User: The target is the exodeoxyribonuclease VII small subunit from Bacteroidales.

Target sequence: MTQRISYAEAIKRLEAIVNQIENSELEIDDLTKRIKEANELIQICTDKLTQVDQEVEKILIERKSIEE

Starting minibinder sequence: GKKELKVSIKEKLAEIRKLLKENKKNPKPSKKEIVVLLLKLAIAGSIIYENYRKGEDPEEIREEIEDLQELREEVEELKEELEEQEEEEEEEN

The predicted pose of the binder on its target:
Amino acid sequence: MTQRISYAEAIKRLEAIVNQIENSELEIDDLTKRIKEANELIQICTDKLTQVDQEVEKILIERKSIEE
Amino acid sequence: GKKELKVSIKEKLAEIRKLLKENKKNPKPSKKEIVVLLLKLAIAGSIIYENYRKGEDPEEIREEIEDLQELREEVEELKEELEEQEEEEEEEN
């Protein structure tokens, strides 16, 4: 099953989870459920940032070669 | 005009580092606190991604990512310590 949740959607869900946890609205069982949801969403976001970092490095290497 | 976004990411990372520092003073950090740190880091990453999409200077993007990744590594170290403690307790039971 491919992950088709957009990055923007993942962030939106993460923001909701943080708000619930910080406001102490969750019982222990609900907290565990939110943590499991968060783990999946965090992976999506981490993968996206890793991808961006690799793309940025390539741009910087190419930019230096062109400018010289 | 992208000055506000850069200040926002630096403020977010400073806030997260402050929370991490408070967690390190606590000899028994909880899983809840660690998860919140990871969540905030992932959300802060969205600011970096938006800056990247808007064409902000790649050197600045690289620096923002490196700052975030450094904090994430520190939080992951705390997470690993808690997981080891739980495994030891389960073996005793």

Advisor: All structures and binding outcomes here are predicted from modelled complexes, not measured.

User: Is Ala42Ser/Ile61Asn in the binder expected to increase its affinity for the target?

Advisor: No; a large decrease is expected, so the starting design stays. Ala42, on the binder's second helix, sits at the edge of contact with the target's Leu14, Ile42 and Cys45, while Ile61, on the third helix, rests against target Val56. The variant cannot be placed reliably on the target. Both replacements bring polar groups to nonpolar surfaces, which may be the cost.

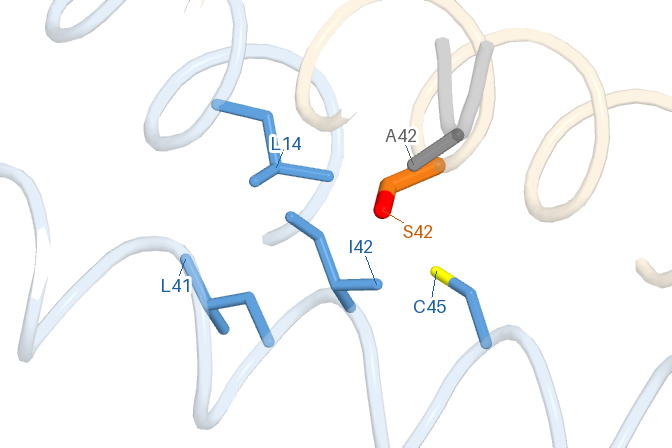
Ala42Ser is shown with target Leu14, Leu41, Ile42 and Cys45, with the old side chain gray, the new one orange and target residues blue. These views use one predicted model apiece and draw its polar contacts as dashes; the description keeps to bonds found in a majority of the models.

User: Would Lys32Asp/Leu39Asn/Ala42Phe/Asp57Tyr bind better or worse than the starting design?

Advisor: Far worse, by prediction, and again the binding arrangement is uncertain. Originally, binder Leu39 nestles among target Leu14, Val18, Ala38 and Ile42, Lys32 leans on target Ile21, and loop residue Asp57 forms a salt bridge with target Arg63. Asparagine is a poor match for that hydrophobic patch and tyrosine cannot keep the salt bridge, but the four effects cannot be separated.

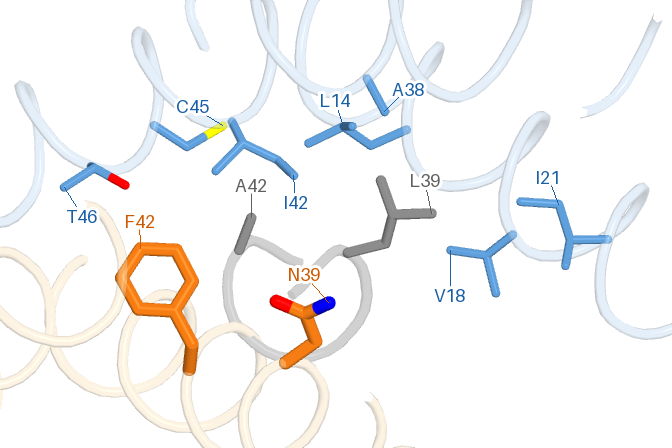
Leu39Asn and Ala42Phe are laid onto the earlier design's pose, near target Leu14, Val18, Ala38 and Ile42.

User: Rate Lys40Pro/Ser46Thr/Ile48Val/Leu68Phe as a modification to binding.

Advisor: Harmful, most likely. Pro40 gives up the lysine's salt bridge to target Glu22, and proline tends to disturb a helix. Thr46 still touches target Tyr7 but loses the serine's backbone hydrogen bond to it and its contact with target Ile11. Val48 and Phe68 both keep the contact with target Leu49, so the second helix's lost interactions seem the likelier cause.

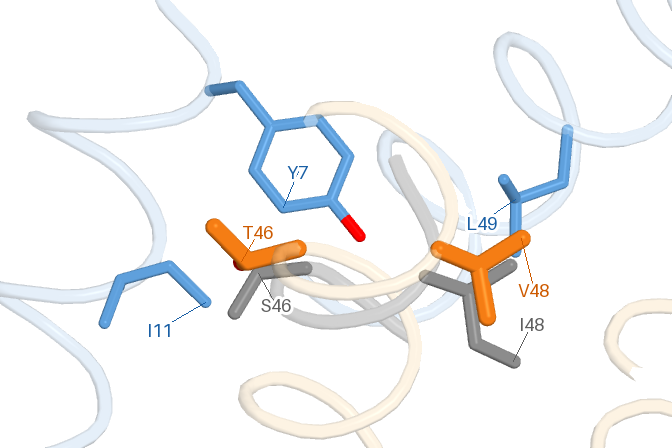
Ser46Thr and Ile48Val appear with target Tyr7, Ile11 and Leu49.

User: Would Leu38Thr/Gly45Lys/Glu59Lys bind less well than the starting design?

Advisor: Yes, less well in the model. Binder Leu38 only grazes target Ile42, Gly45 lies close to target Tyr7 and Leu49, and Glu59 touches target Leu60. None of their replacements holds a lasting contact. The binder shifts, drawing its Leu39 away from target Leu14 and Ile42. A long lysine may not fit where glycine sits.

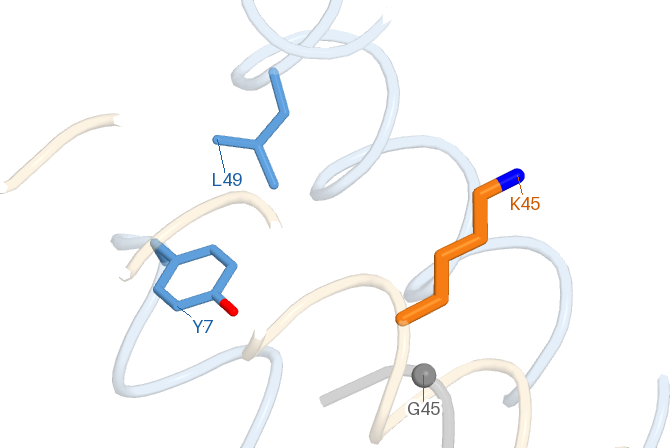
Gly45Lys is drawn beside target Tyr7 and Leu49.

User: Is Lys32Pro/Ile43Leu/Gln69Lys expected to increase affinity?

Advisor: No; essentially no change is expected, and the starting design stays. Binder position 32 trades target Ile21 for Leu31, and Leu43 adds target Ile11 to the isoleucine's contacts with Leu14 and Glu15. Lys69 makes a new salt bridge with target Asp53, but binder Arg62 loses its own bonds to that residue, so gains and losses may cancel.

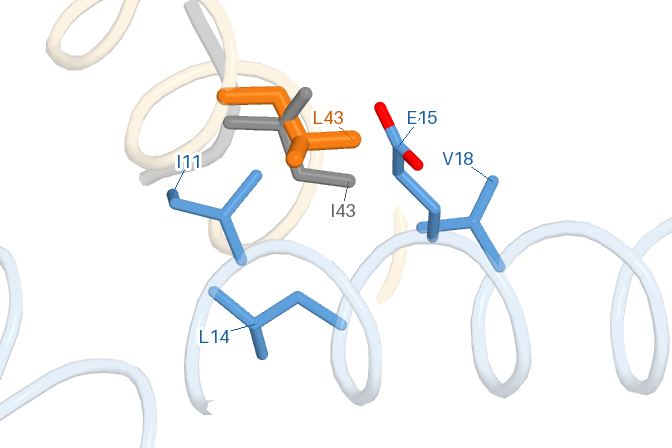
Ile43Leu is shown with target Ile11, Leu14, Glu15 and Val18.

User: Would Leu38Ala/Leu39Tyr/Ala42Phe bind better or worse?

Advisor: Worse, according to the prediction. Tyr39 keeps the leucine's contacts, reaches target Ile21, and hydrogen bonds to target Asn39 and the backbone of Ile35. Phe42 settles against target Ile11, Leu14, Ile42 and Cys45. However, Ala38 makes no lasting contact, and binder Ser46 loses its hydrogen bond to target Tyr7. Two rings may crowd this surface despite the added contacts.

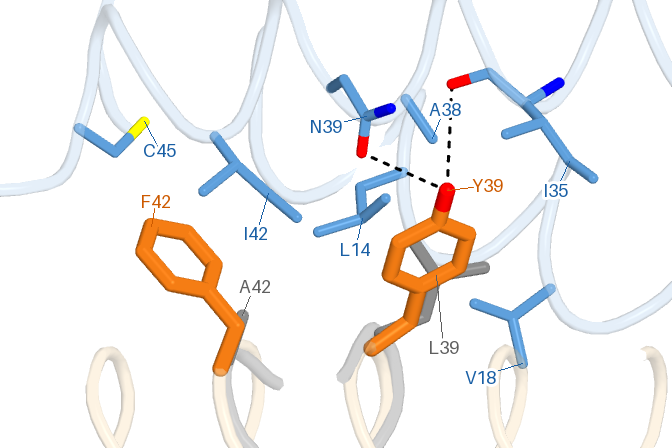
Leu39Tyr and Ala42Phe appear among target Leu14, Val18, Ile35, Asn39, Ile42 and Cys45.

User: Rate Val35Thr/Leu39Ile.

Advisor: Beneficial, most likely, and this becomes the best design so far. Binder Thr35 touches target Ile35 just as valine does. Ile39 keeps target Leu14, Val18 and Ala38 but leaves Ile42, and binder Ile43 loses target Leu14. The contacts do not explain the gain, though isoleucine's shape may suit the patch.

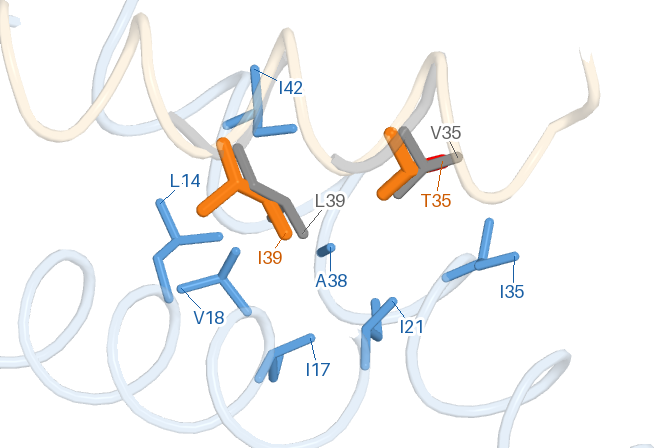
Leu39Ile and Val35Thr are shown with target Leu14, Val18, Ile35, Ala38 and Ile42.

User: Would Val36Ile/Ser46Leu bind less well than the best design so far?

Advisor: Yes, it is predicted to bind less well. Binder position 36 moves from target Val18 and Ile21 to Ile21 and Glu22. Leu46 reaches target Ala10, Ile11 and Cys45, but loses both the contact and the backbone hydrogen bond with Tyr7. The earlier threonine also loses that bond, which suggests position 46 needs a small side chain.

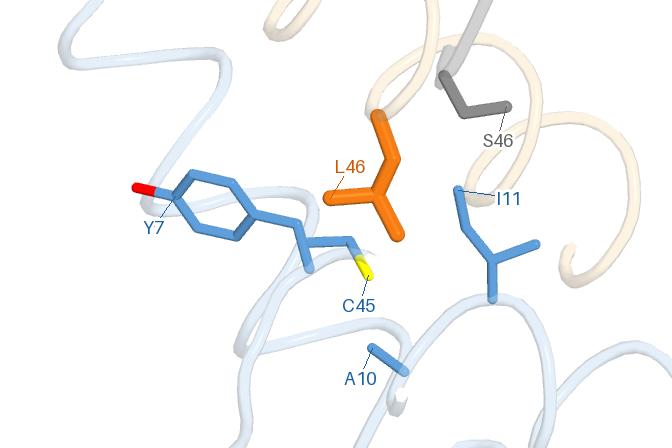
Ser46Leu is drawn with target Tyr7, Ala10, Ile11 and Cys45.

User: Is Ile61Arg/Arg62Gln expected to increase affinity?

Advisor: No; a decrease is expected. Binder Ile61 covers target Val56, while Arg62 forms a salt bridge and a hydrogen bond with target Asp53 and touches Glu57. Neither replacement stays in contact, and binder Asp57 also loses its salt bridge to target Arg63. Moving the positive charge along by one residue apparently cannot preserve this pairing of nonpolar and charged surfaces.

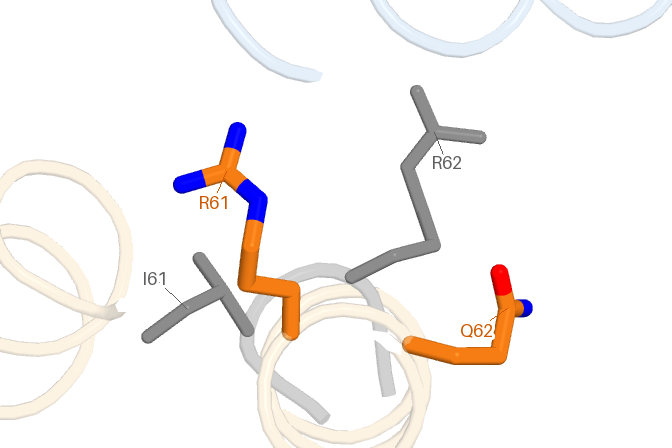
Arg62Gln and Ile61Arg are shown with the old binder laid onto the new pose, with no target residue close enough to draw.

User: Would Lys40Ile/Tyr52Phe bind better or worse?

Advisor: The model says worse. Ile40 cannot form the lysine's salt bridge to target Glu22. Phe52 still lies against target Val52 and Val56, but without the hydroxyl it merely touches Glu55 instead of hydrogen bonding to it. A new salt bridge from binder Glu59 to target Arg63 apparently does not make up for the two lost polar links.

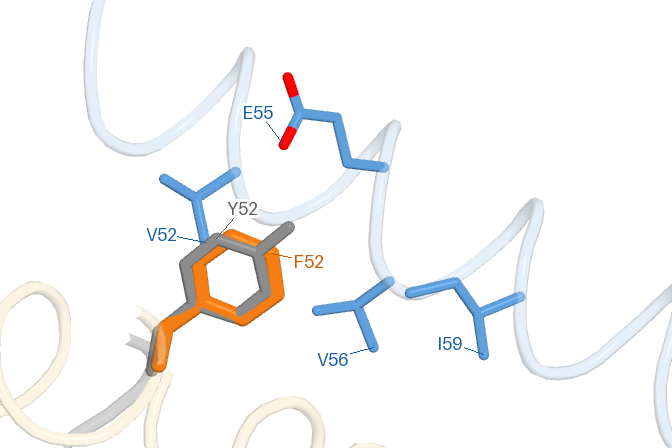
Tyr52Phe appears with target Val52, Glu55, Val56 and Ile59.

User: Rate Lys31Arg/Ser46Ala/Tyr49Ile.

Advisor: Neutral, most likely, so it is not carried forward. Arg31 meets target Ile35 more fully than lysine does. Ala46 keeps the contacts with target Tyr7 and Ile11 and the backbone hydrogen bond, suggesting that small size matters more than serine's hydroxyl. Ile49 retains target Tyr7, Lys48 and Val52 and adds Leu49, although binder Arg53 now sits near the like charge of target Lys48.

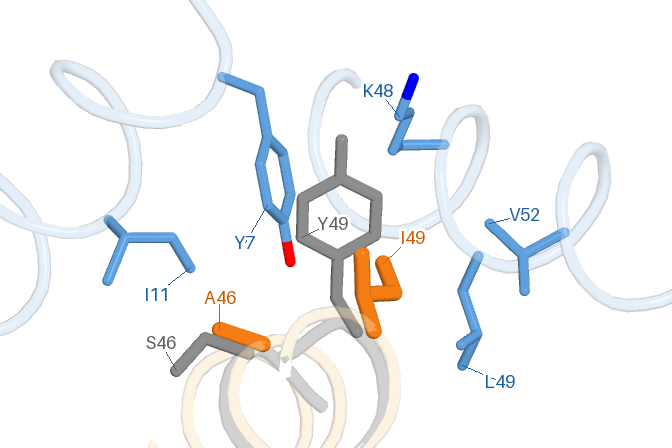
Tyr49Ile and Ser46Ala are shown with target Tyr7, Ile11, Lys48, Leu49 and Val52.

User: Would Leu38Tyr/Ile39Val/Ile61Tyr bind less well?

Advisor: Yes, far less well by prediction. Tyr38 makes firmer contact with target Ile42, and Val39 exchanges target Ala38 for Ile42. Tyr61 loses the isoleucine's hold on target Val56, and nearby binder Pro58 and Ile65 lose target Ile59 and Val52. The third helix may be poorly seated without Ile61, though that replacement never appears alone.

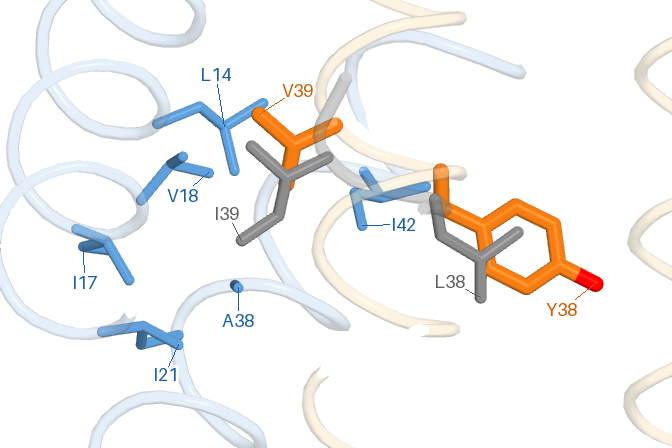
Ile39Val and Leu38Tyr are drawn near target Leu14, Val18, Ala38 and Ile42.

User: Is Thr35Val/Ile39Val/Leu68Phe expected to increase affinity?

Advisor: No; affinity is expected to fall. Restoring binder Val35 adds target Ile21 and Arg34 to the Ile35 contact, and Phe68 touches target Leu49 as leucine does. Val39 keeps target Leu14 and Val18 but no longer reaches Ala38. Both variants with Val39 fare worse, so valine may be too short here.

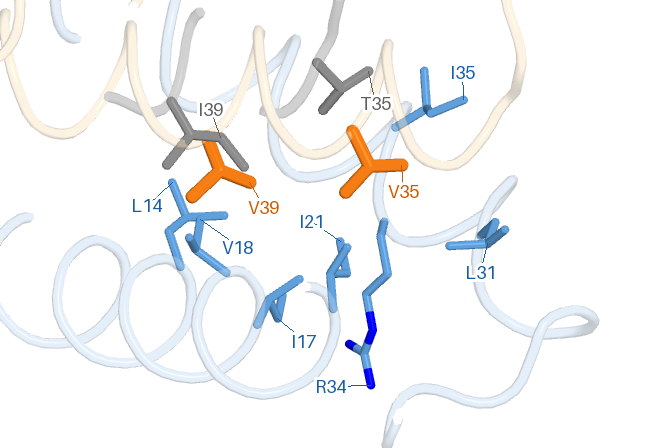
Ile39Val and Thr35Val appear with target Leu14, Val18, Ile21, Arg34 and Ile35.

User: Would Asn23Val/Ala42Glu/Ile65Phe/Glu87Ala bind better or worse?

Advisor: Better, in the prediction, and all four replacements are carried forward. Where Ala42 rests only on target Cys45, Glu42 extends along Leu14, Ile42, Cys45 and Thr46, hydrogen bonding to Thr46, including its backbone. Its carbons can cover nonpolar surface while its tip finds a polar partner. Phe65 keeps the isoleucine's contacts with target Leu49, Val52 and Asp53, while binder Leu68 loses Leu49. Binder positions 23 and 87 have no lasting contact before or after. Glu42 is a plausible contributor, but its effect is not isolated.

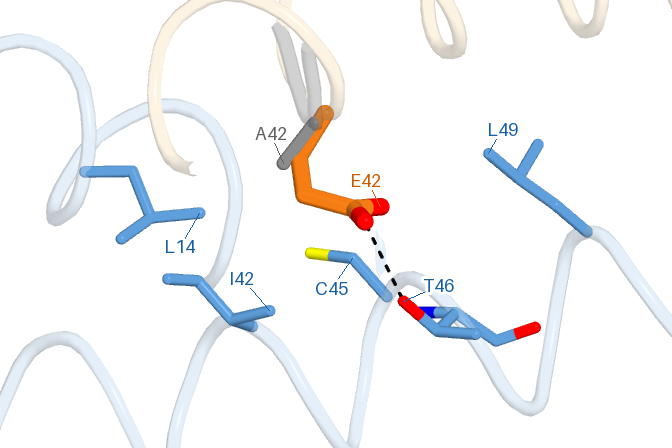
Ala42Glu is shown with target Leu14, Ile42, Cys45, Thr46 and Leu49.

User: Rate Gly1Ser/Leu38Phe/Gln69Phe.

Advisor: Most likely beneficial, making this the best design so far. Ser1, like the glycine, does not engage the target, and Phe38 only brushes target Ile42, as leucine does. Gln69 hardly reaches target Asp53, whereas Phe69 lies against both Asp53 and Leu49. Binder Arg62 also regains its bonds to Asp53 and its contact with target Glu57. The ring may help seat the third helix, though the three replacements share the credit.

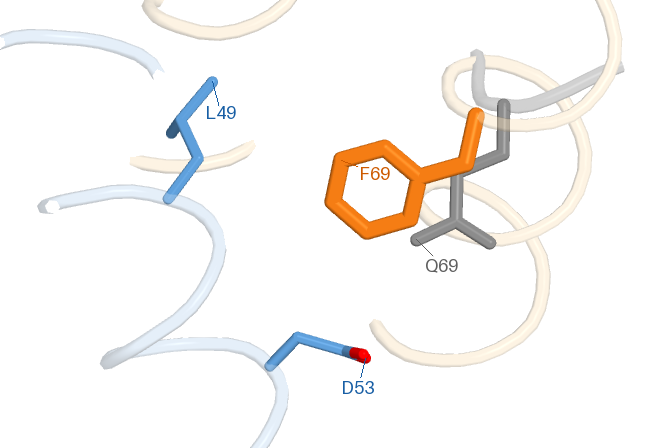
Gln69Phe is drawn with target Leu49 and Asp53.

User: Would Gly45Tyr/Tyr52Met bind less well than the best design so far?

Advisor: Yes, much less well in the model. Tyr45 presses on target Leu49, which glycine only skims. Met52 keeps target Val52 and Val56 but lacks the hydrogen bond to Glu55. Binder Glu42 loses its close contact and backbone hydrogen bond with target Thr46, and binder Tyr49 loses target Lys48. Bulk at position 45 may prop the helices apart.

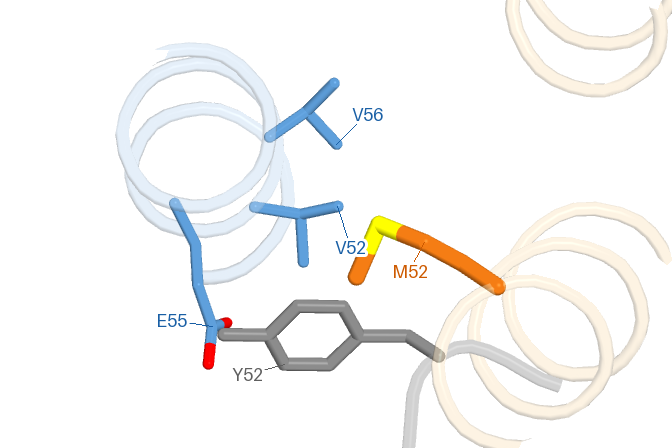
Tyr52Met appears with target Val52, Glu55 and Val56.

User: Is Lys32Tyr/Ile43Tyr/Gly45Gln/Arg72Thr expected to increase affinity?

Advisor: No; a large decrease is expected. Tyr32 keeps target Leu31 but swaps Ile21 for Ile35, and Tyr43 adds target Ile11 to Glu15. Gln45 touches target Leu49 and hydrogen bonds to the backbone of Cys45. Yet Thr72 loses the arginine's hydrogen bond to target Thr46, and binder Glu42 loses its close contacts with Cys45 and Thr46 and its backbone bond to Thr46. Crowding at position 45 again fits, though it is not isolated.

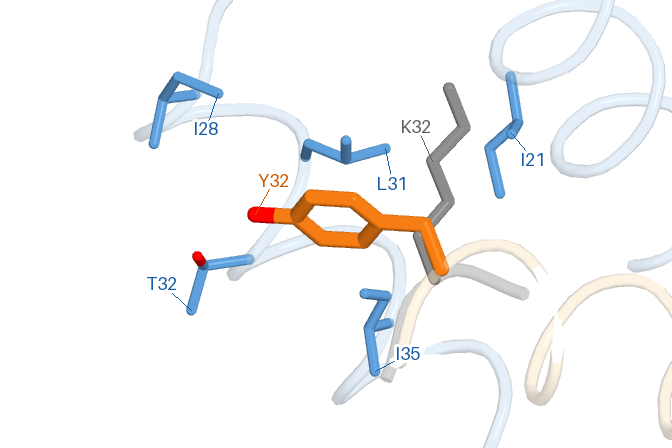
Lys32Tyr is shown with target Ile21, Ile28, Leu31, Thr32 and Ile35.

User: Which design is best overall, and what does this target want from a binder?

Advisor: The best carries Gly1Ser/Asn23Val/Val35Thr/Leu38Phe/Leu39Ile/Ala42Glu/Ile65Phe/Gln69Phe/Glu87Ala. It is predicted to bind far better than the starting design, with a confidently modelled interface.

Final sequence: SKKELKVSIKEKLAEIRKLLKEVKKNPKPSKKEITVLFIKLEIAGSIIYENYRKGEDPEEIREEFEDLFELREEVEELKEELEEQEAEEEEEN

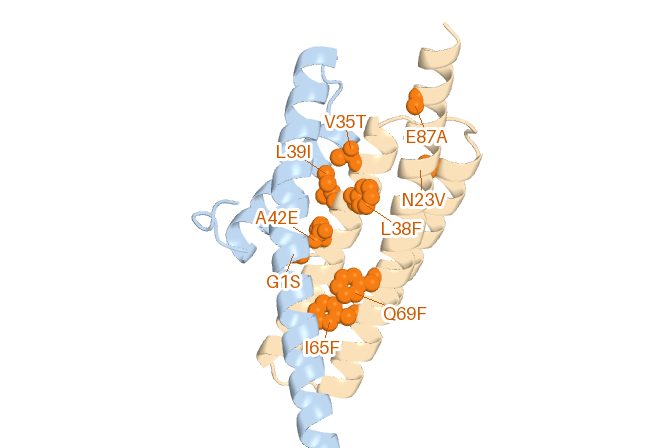
The whole final complex shows the target in pale blue, the binder in pale orange and side chains that differ from the start as orange spheres.

The predictions favor a hydrophobic interface on the binder's second and third helices, supported by well-placed polar partners. On the second helix, they favor Thr35 against target Ile35, Ile39 against target Leu14, Val18 and Ala38, and Glu42 reaching target Thr46. Glycine is preferred at position 45, and serine or alanine at 46, beside target Tyr7. Binder Lys40 pairs with target Glu22, and Tyr52 covers target Val52 and Val56 while bonding to Glu55.

Further along, they favor binder Ile61 on target Val56, and Phe65 and Phe69 around target Leu49. Binder Asp57 pairs with target Arg63, Arg62 with target Asp53 and Glu57, and Arg72 with target Thr46.

They disfavor variants that add bulk at binder positions 45 or 46, replace Ile61, put asparagine, tyrosine or valine at 39, or remove the polar links at 40, 52 and 62. Since every variant combines replacements, these preferences are inferences, and extra contacts alone do not ensure better predicted binding.